Substitutions in a minibinder designed against Vairimorpha calmodulin

Target, calmodulin from Vairimorpha: MENAERFSKVFQLFVDSPSETVPKEELYNLFSHSGFSLTDESLENLKNKCPENGLPFNEYLIQCEELEKEEISREELQKCLESLCPDNSGFLDANTLINTLSTGKYSLGENELEEMLRLINPDANGKVSIVYLLSLIYNKN

Starting binder: RRRRPPRPPVSSPEELLEATLRRRLLLEMYRRVAIERLGVTSPRAMVIVDVVAYEIIERGGEEASSEAFLDAVRRALAAA

The two are predicted to dock like this:
Amino acid sequence: MENAERFSKVFQLFVDSPSETVPKEELYNLFSHSGFSLTDESLENLKNKCPENGLPFNEYLIQCEELEKEEISREELQKCLESLCPDNSGFLDANTLINTLSTGKYSLGENELEEMLRLINPDANGKVSIVYLLSLIYNKN
Amino acid sequence: RRRRPPRPPVSSPEELLEATLRRRLLLEMYRRVAIERLGVTSPRAMVIVDVVAYEIIERGGEEASSEAFLDAVRRALAAA
Repeated sequence: MENAERFSKVFQLFVDSPSETVPKEELYNLFSHSGFSLTDESLENLKNKCPENGLPFNEYLIQCEELEKEEISREELQKCLESLCPDNSGFLDANTLINTLSTGKYSLGENELEEMLRLINPDANGKVSIVYLLSLIYNKN
Repeated sequence: RRRRPPRPPVSSPEELLEATLRRRLLLEMYRRVAIERLGVTSPRAMVIVDVVAYEIIERGGEEASSEAFLDAVRRALAAA
């Protein structure tokens, strides 16, 4: 429901009128702006399903629902974060996390780095709880 | 116009994890900034916040700043 409204607003960024379609060449950008991290396989599947005249809104919504089924679950992400934890303590080094967020093309600005540190809330030893990170991503307290 | 730099697809499981983590944490950061600095709390306003946040996150780099984000949210809320 709230996701459908967000998806509608995103689609409207890619079309000049409500009846238009999004061409194959824009599908990566369309679904990335919708919040999905696409693999090469997922993108190819989207392109193969896309009509020749482009992707209409109703079909876009269907594909969003399919992609939501394929998103990384809390359990999957937890296992990946735990693999970054060298002593199985359940804590990550904040600098390691920040570096992961700031790779190459995606650098945090000065204000964003400050706000990110406030969000992830490292302890006195510079460590961030994995359980806390998962709660930020999947559950709101 | 829809003039955005293209971003390559994620090519490996490690890259998919990193992209997911980055996207989700940045989204939560921008939501918090919008709540704290602009006082937005309604579900409809938060939809607008999310749309603006995803656009900033997709662009990345030097154009991604909290002030640019807040300006864009203000404009989008005024237009809604």

All structures and effects on binding described here were computed, and none was measured.

Step 1. Arg3Pro and Ala19Asp were introduced together. Arg3, in the binder's N-terminal loop, had no stable target contact, and Ala19, in its first helix, grazed target Ser37. The interaction was predicted to benefit, and this variant became the parent. Pro3 packed against target Phe14, while Asp19 hydrogen-bonded to target Ser37. Either the nonpolar contact or the hydrogen bond could account for the gain, as neither substitution was tested alone.

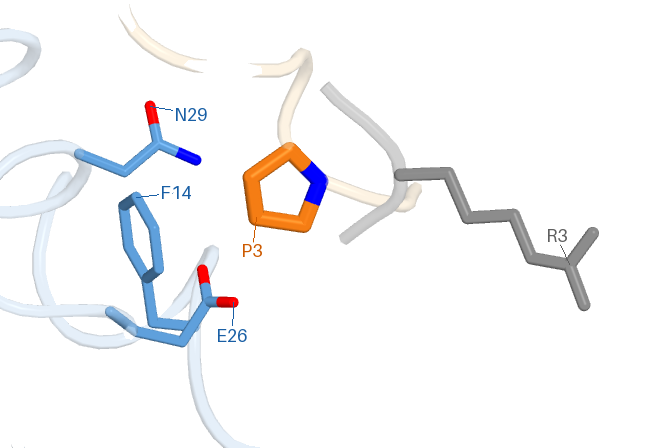
Arg3Pro, with the old side chain in gray, the new one in orange and target Phe14, Glu26 and Asn29 in blue. The close-ups each come from a single predicted structure, whose polar contacts are dashed; some don't hold up in repeat predictions, and the text doesn't count them.

Step 2. Val33Leu enlarged a first-helix residue that rested on target Glu115. Predicted engagement with the target remained steady, and the parent was retained. Leucine made the same contact, suggesting that extra nonpolar bulk had little to gain beside this charged residue.

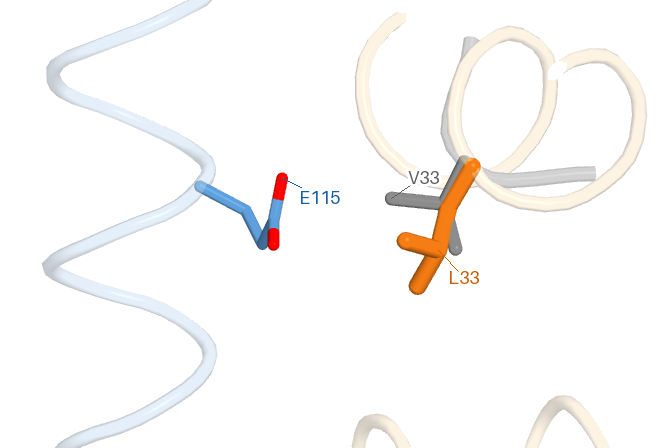
Val33Leu beside target Glu115.

Step 3. Glu58Ala removed a charge from the second helix, where the glutamate lay against target Ser32 and His33. Per the model, recognition was probably left intact, and the parent stayed. Alanine still touched both residues, so the carboxylate appeared dispensable.

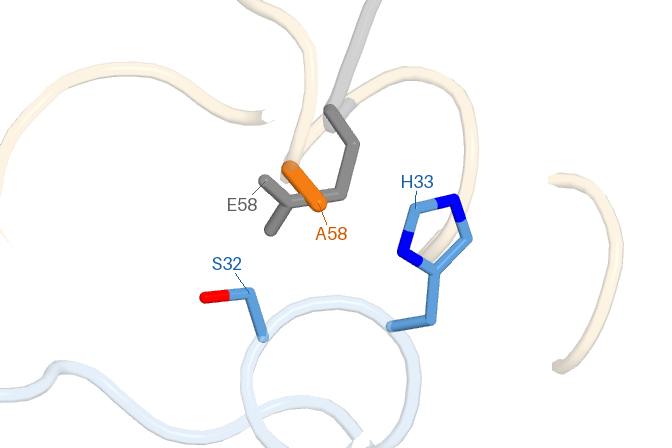
Glu58Ala with target Ser32 and His33.

Step 4. Glu55Ala shortened another second-helix residue that packed against target His33. The computed interaction was essentially unaffected, and the substitution was not kept. Alanine scarcely reached the histidine, implying that the original contact contributed little.

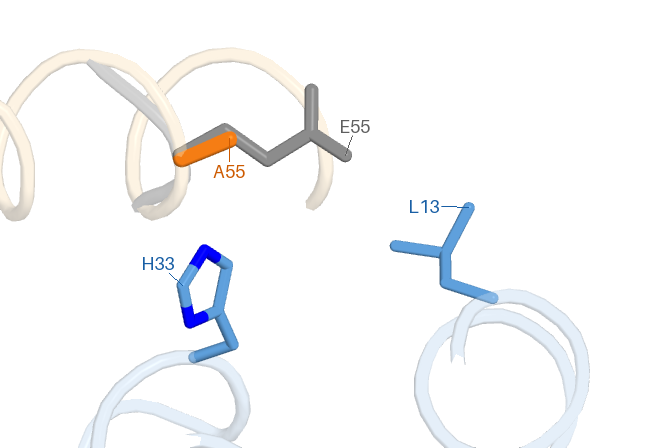
Glu55Ala near target Leu13 and His33.

Step 5. Leu25Arg altered a first-helix residue nestled among target Leu97, Leu101, Met116 and Ile137. Predicted engagement fell sharply, and the variant was discarded. The model could not place the binder reliably, so no new contacts could be assigned. The likely cause was the cost of burying a charge in a hydrophobic pocket that leucine had filled.

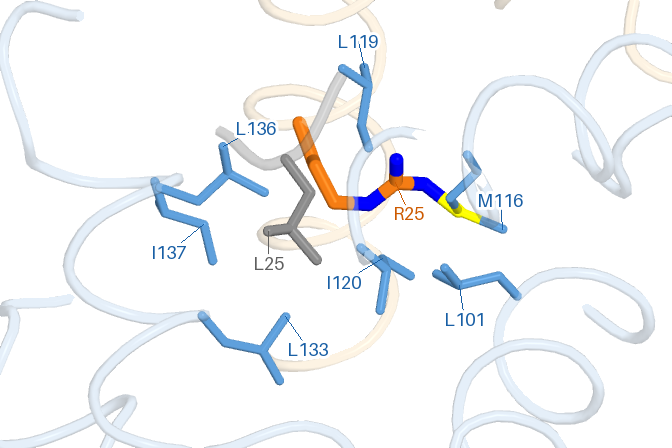
Leu25Arg among target residues including Leu101, Met116, Leu133 and Ile137.

Step 6. Ala64Val added bulk in the loop after the second helix, where alanine touched target Glu112. According to the model, recognition was largely preserved, and the parent remained in place. Valine only brushed target Asn111, apparently finding no pocket to fill on this polar surface.

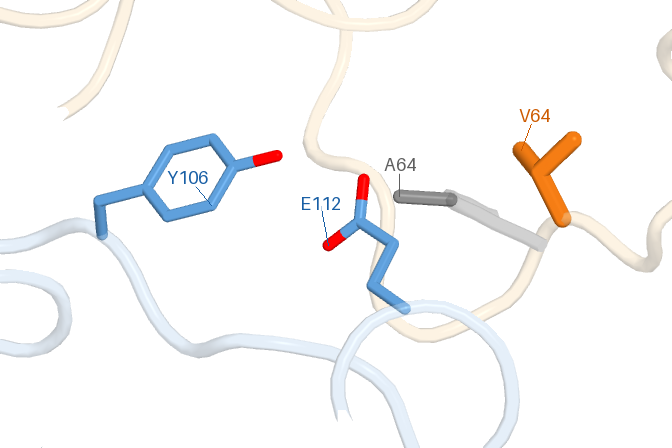
Ala64Val near target Tyr106 and Glu112.

Step 7. Glu18Ala and Asp50Thr removed two acidic side chains, which had packed against target Thr100 from the first helix and target Arg6 from the second, respectively. The predicted interaction was about the same, and neither was kept. Ala18 lightly touched target Thr100 and Thr103, while Thr50 still packed on target Arg6. Neither acid had formed a salt bridge with the target, which may explain the tolerance.

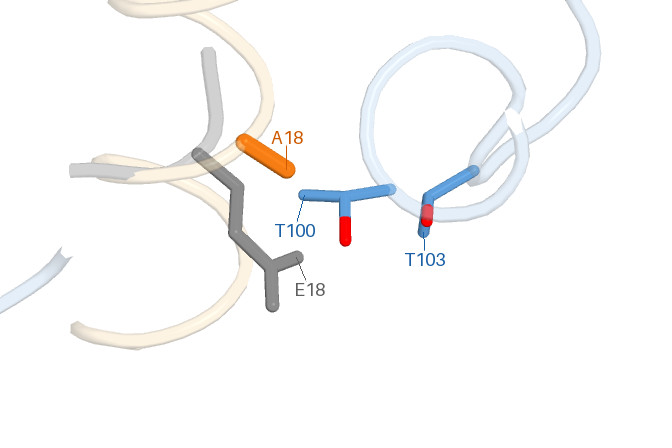
Glu18Ala with target Thr100 and Thr103.

Step 8. Glu28Gln replaced an acid with its amide at a first-helix position lying against target Leu136. Engagement was predicted to intensify, and the variant became the new parent. Glutamine kept that contact, while binder Arg24 gained hydrogen bonds to target Tyr138 and the backbone of target Ile72. A neutral side chain was probably easier to accommodate beside leucine, and removing the charge may also have freed Arg24 to face the target.

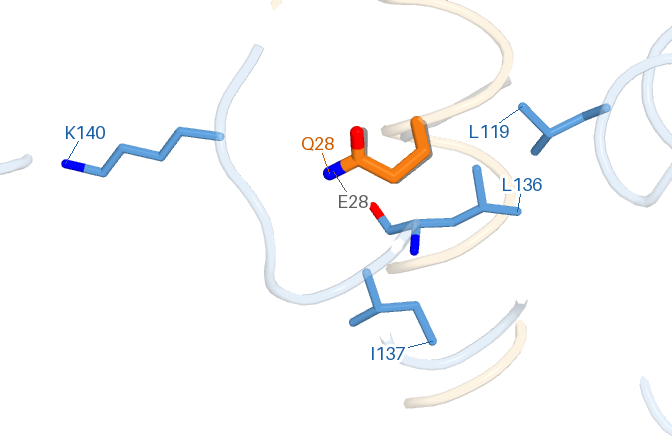
Glu28Gln near target Leu119, Leu136, Ile137 and Lys140.

Step 9. Leu26Phe put an aromatic ring in the first helix, where leucine packed against target Leu108 and Met116. Per the model, this probably impaired recognition, and it was rejected. Phenylalanine touched the same two residues, but binder Arg24 lost its bond to the target Ile72 backbone and binder Leu17 left target Glu76. The larger, stiffer side chain may have shifted the helix in its groove.

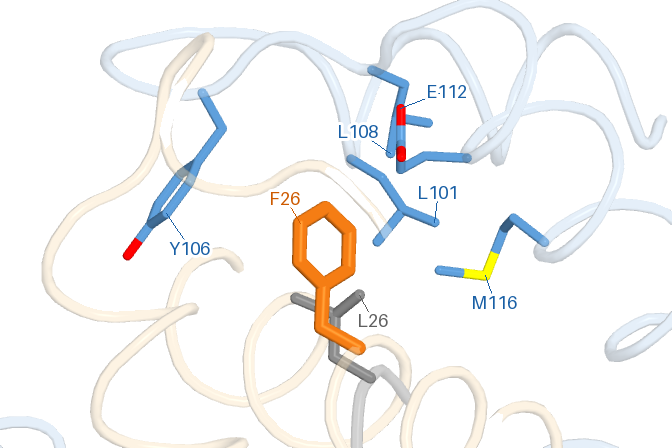
Leu26Phe with target Leu101, Tyr106, Leu108, Glu112 and Met116.

Step 10. Pro6Ser and Val10Pro both changed the N-terminal loop. Pro6 had rested on target Tyr28, Asn29 and Ser32, and Val10 had touched target Thr39 and formed a backbone hydrogen bond with target Leu38. The modelled interaction showed little change, and the parent was retained. Ser6 hydrogen-bonded to target Asn29, whereas Pro10, which has no backbone NH, merely packed on target Leu38. The gains and losses may have cancelled.

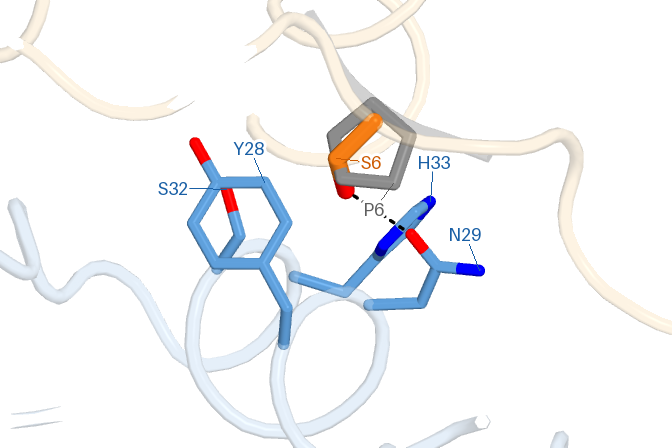
Pro6Ser with target Tyr28, Asn29, Ser32 and His33.

Step 11. Tyr54Arg was combined with Glu58Ala in the second helix. Tyr54 had packed against target Arg6 and Gly35, and Glu58 against target Ser32 and His33. Predicted engagement faded, and the pair was dropped. Ala58 kept both contacts, but Arg54 lost target Gly35 and brought a positive charge close to target Arg6. Because Glu58Ala alone had been neutral on the earlier parent, repulsion or loss of the ring at position 54 was the likelier cause.

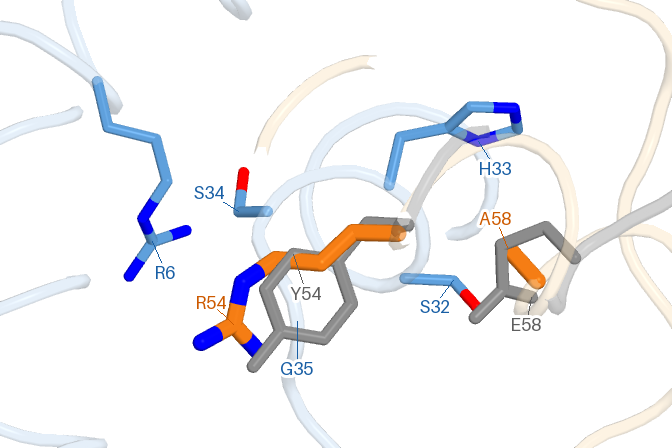
Tyr54Arg and Glu58Ala with target Arg6 and the stretch from Ser32 to Gly35.

Step 12. Leu16Arg was paired with Leu26Phe in the first helix. Leu16 had contacted target Ser37, Thr39 and Ile72, and Leu26 target Leu108 and Met116. The model indicated poorer recognition, and the parent stayed. Arg16 kept only Ile72 of its partners and hydrogen-bonded to the target Glu70 backbone, while Phe26 added target Tyr106. Leu26Phe had been unfavorable by itself, so the effect of Leu16Arg remained unresolved.

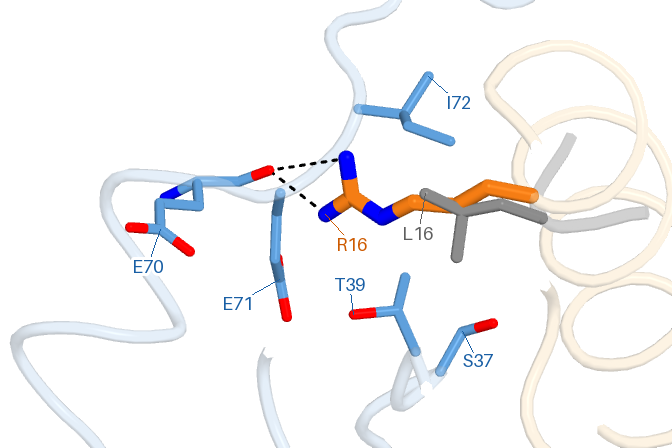
Leu16Arg near target Ser37, Thr39, Glu70, Glu71 and Ile72.

Step 13. Ser65Ile changed a small polar residue that touched target Asn111 from the loop before the third helix. The interaction was predicted to suffer, and the substitution was rejected. Isoleucine packed against target Asn111, Glu112 and Glu115, while binder Ser66 lost its hydrogen bonds to that asparagine. Although it touched more residues, the hydrophobic side chain probably shielded polar groups that were better left in water.

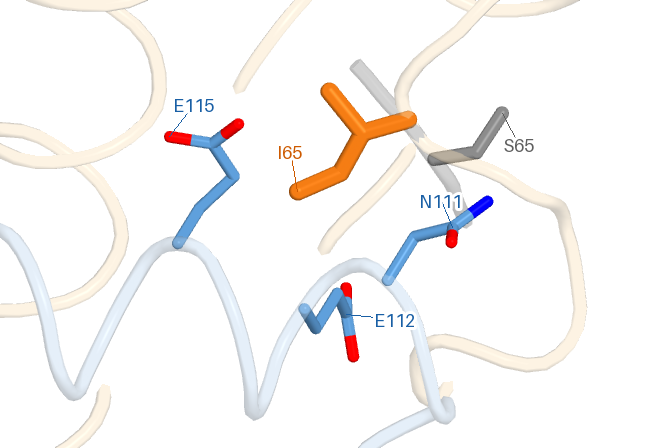
Ser65Ile against target Asn111, Glu112 and Glu115.

Step 14. Val33Leu and Glu58Ala were applied together. In this parent, Val33 only skimmed target Glu115, and Glu58 lay against target Ser32 and His33. Computed engagement held steady, and neither was adopted. Leu33 packed on the glutamate and Ala58 kept both partners, consistent with their neutral effects singly. Binder Ser66 again lost its bonds to target Asn111, so that loss alone was unlikely to explain step 13.

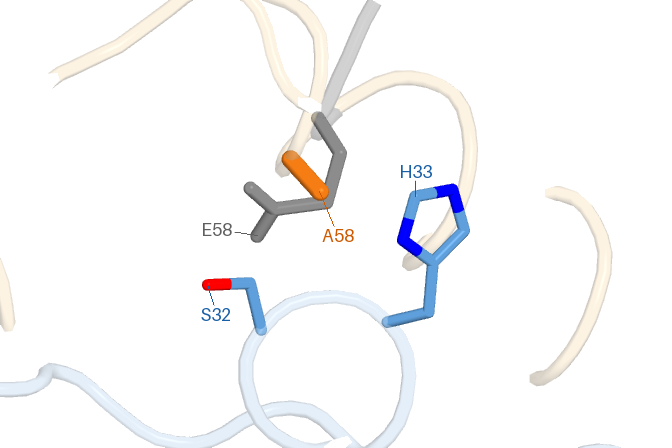
Glu58Ala, from the paired variant, with target Ser32 and His33.

Step 15. Arg4Leu replaced an N-terminal loop residue in slight contact with target Asn29 and His33. Per the model, recognition probably stayed as it was, and the parent was kept. Leucine was equally peripheral, which suggested that side-chain chemistry mattered little here.

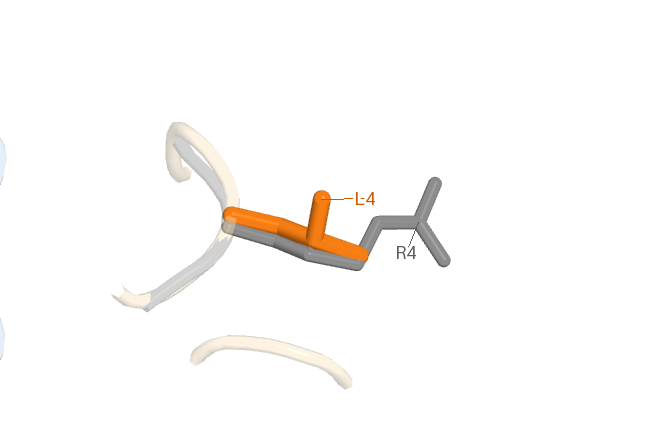
Arg4Leu, with no target residue near enough to be drawn.

Step 16. Tyr30Ala truncated a first-helix residue that both packed against and hydrogen-bonded to target Glu112. The predicted interaction weakened, and the variant was set aside. Alanine made no lasting contact with the target. The tyrosine therefore appeared useful, although the contributions of its ring and hydroxyl could not be separated.

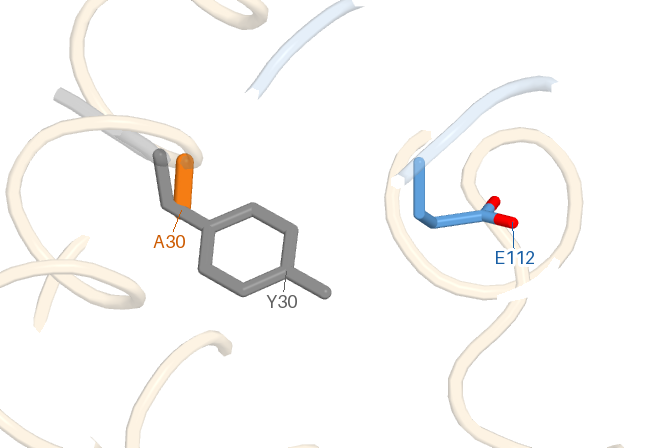
Tyr30Ala opposite target Glu112.

Step 17. Met29Leu altered a first-helix residue spanning target Glu112, Glu115 and Met116. Engagement was expected to remain about level, and the parent was unchanged. Leucine lost the first of these contacts but kept the other two, so a nonpolar side chain of similar size seemed sufficient.

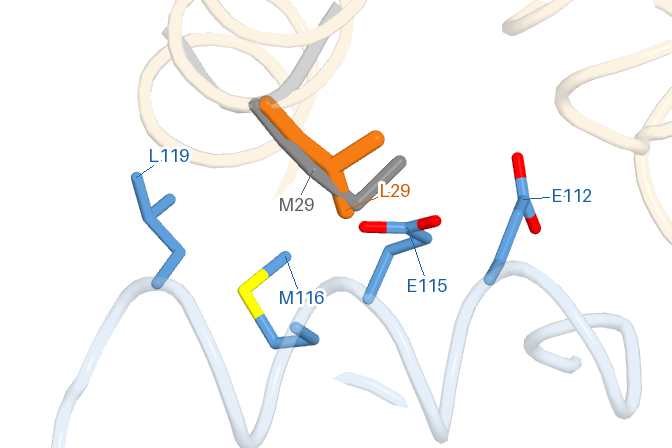
Met29Leu with target Glu112, Glu115, Met116 and Leu119.

Step 18. Leu21Val and Glu55Asn shortened one residue in each of the first two helices. Leu21 had packed against target Leu77, Leu81 and Leu101, and Glu55 against target Leu13 and His33. In the model, recognition was impaired, and both were rejected. Val21 reached only target Leu77, and Asn55 only target His33. Since position 55 had tolerated alanine, an underfilled pocket at position 21 was the more plausible cause, though neither substitution was isolated.

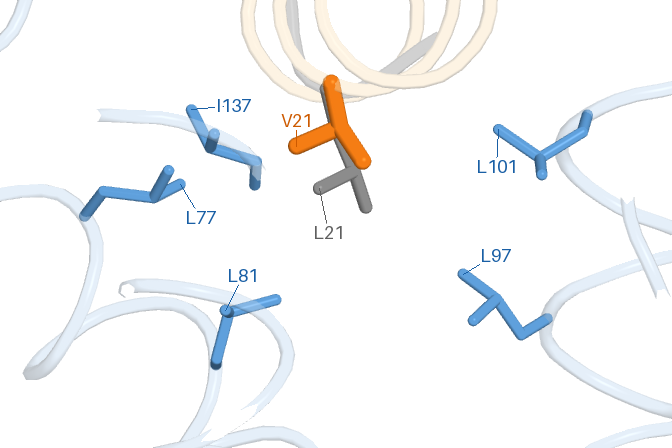
Leu21Val among target Leu77, Leu81, Leu97, Leu101 and Ile137.

The best design was the parent established in step 8, carrying Arg3Pro, Ala19Asp and Glu28Gln. Its predicted binding was far better than that of the starting binder, and its interface was modelled with confidence.

Final binder: RRPRPPRPPVSSPEELLEDTLRRRLLLQMYRRVAIERLGVTSPRAMVIVDVVAYEIIERGGEEASSEAFLDAVRRALAAA

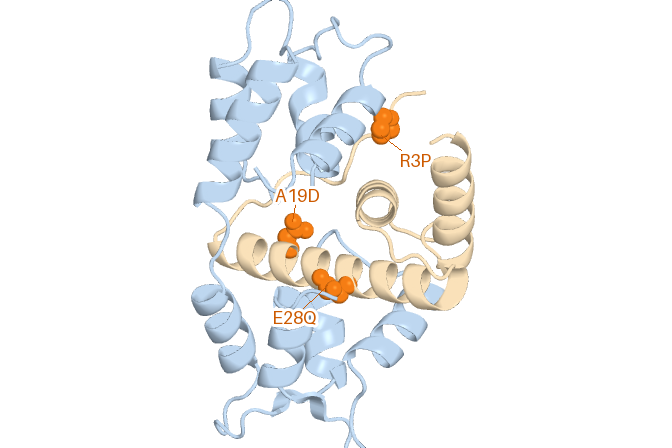
The final complex, with the target in pale blue, the binder in pale orange and the side chains that differ from the start as orange spheres.

Overall, the predictions favored a binder whose first helix filled the target's hydrophobic groove with well-fitted aliphatic side chains. Binder Leu25, against target Leu101, Met116 and Ile137, gave the clearest evidence. Leucine was preferred to phenylalanine at position 26, and probably to valine at 21, while position 29 accepted methionine or leucine.

Around this core, the model favored neutral Gln28 beside target Leu136, Tyr30 bonded to target Glu112, and, as a pair, Pro3 on target Phe14 and Asp19 at target Ser37. Binder Arg24, salt-bridged to target Glu71, was part of the interface but was never varied. Binder positions 4, 18, 33, 50, 55, 58 and 64 tolerated at least one replacement without predicted gain. The features to avoid, on these predictions, were a buried charge at 25, an aromatic ring at 26, truncation at 30, a bulky hydrophobic residue at 65 and, probably, a positive charge at 54 facing target Arg6.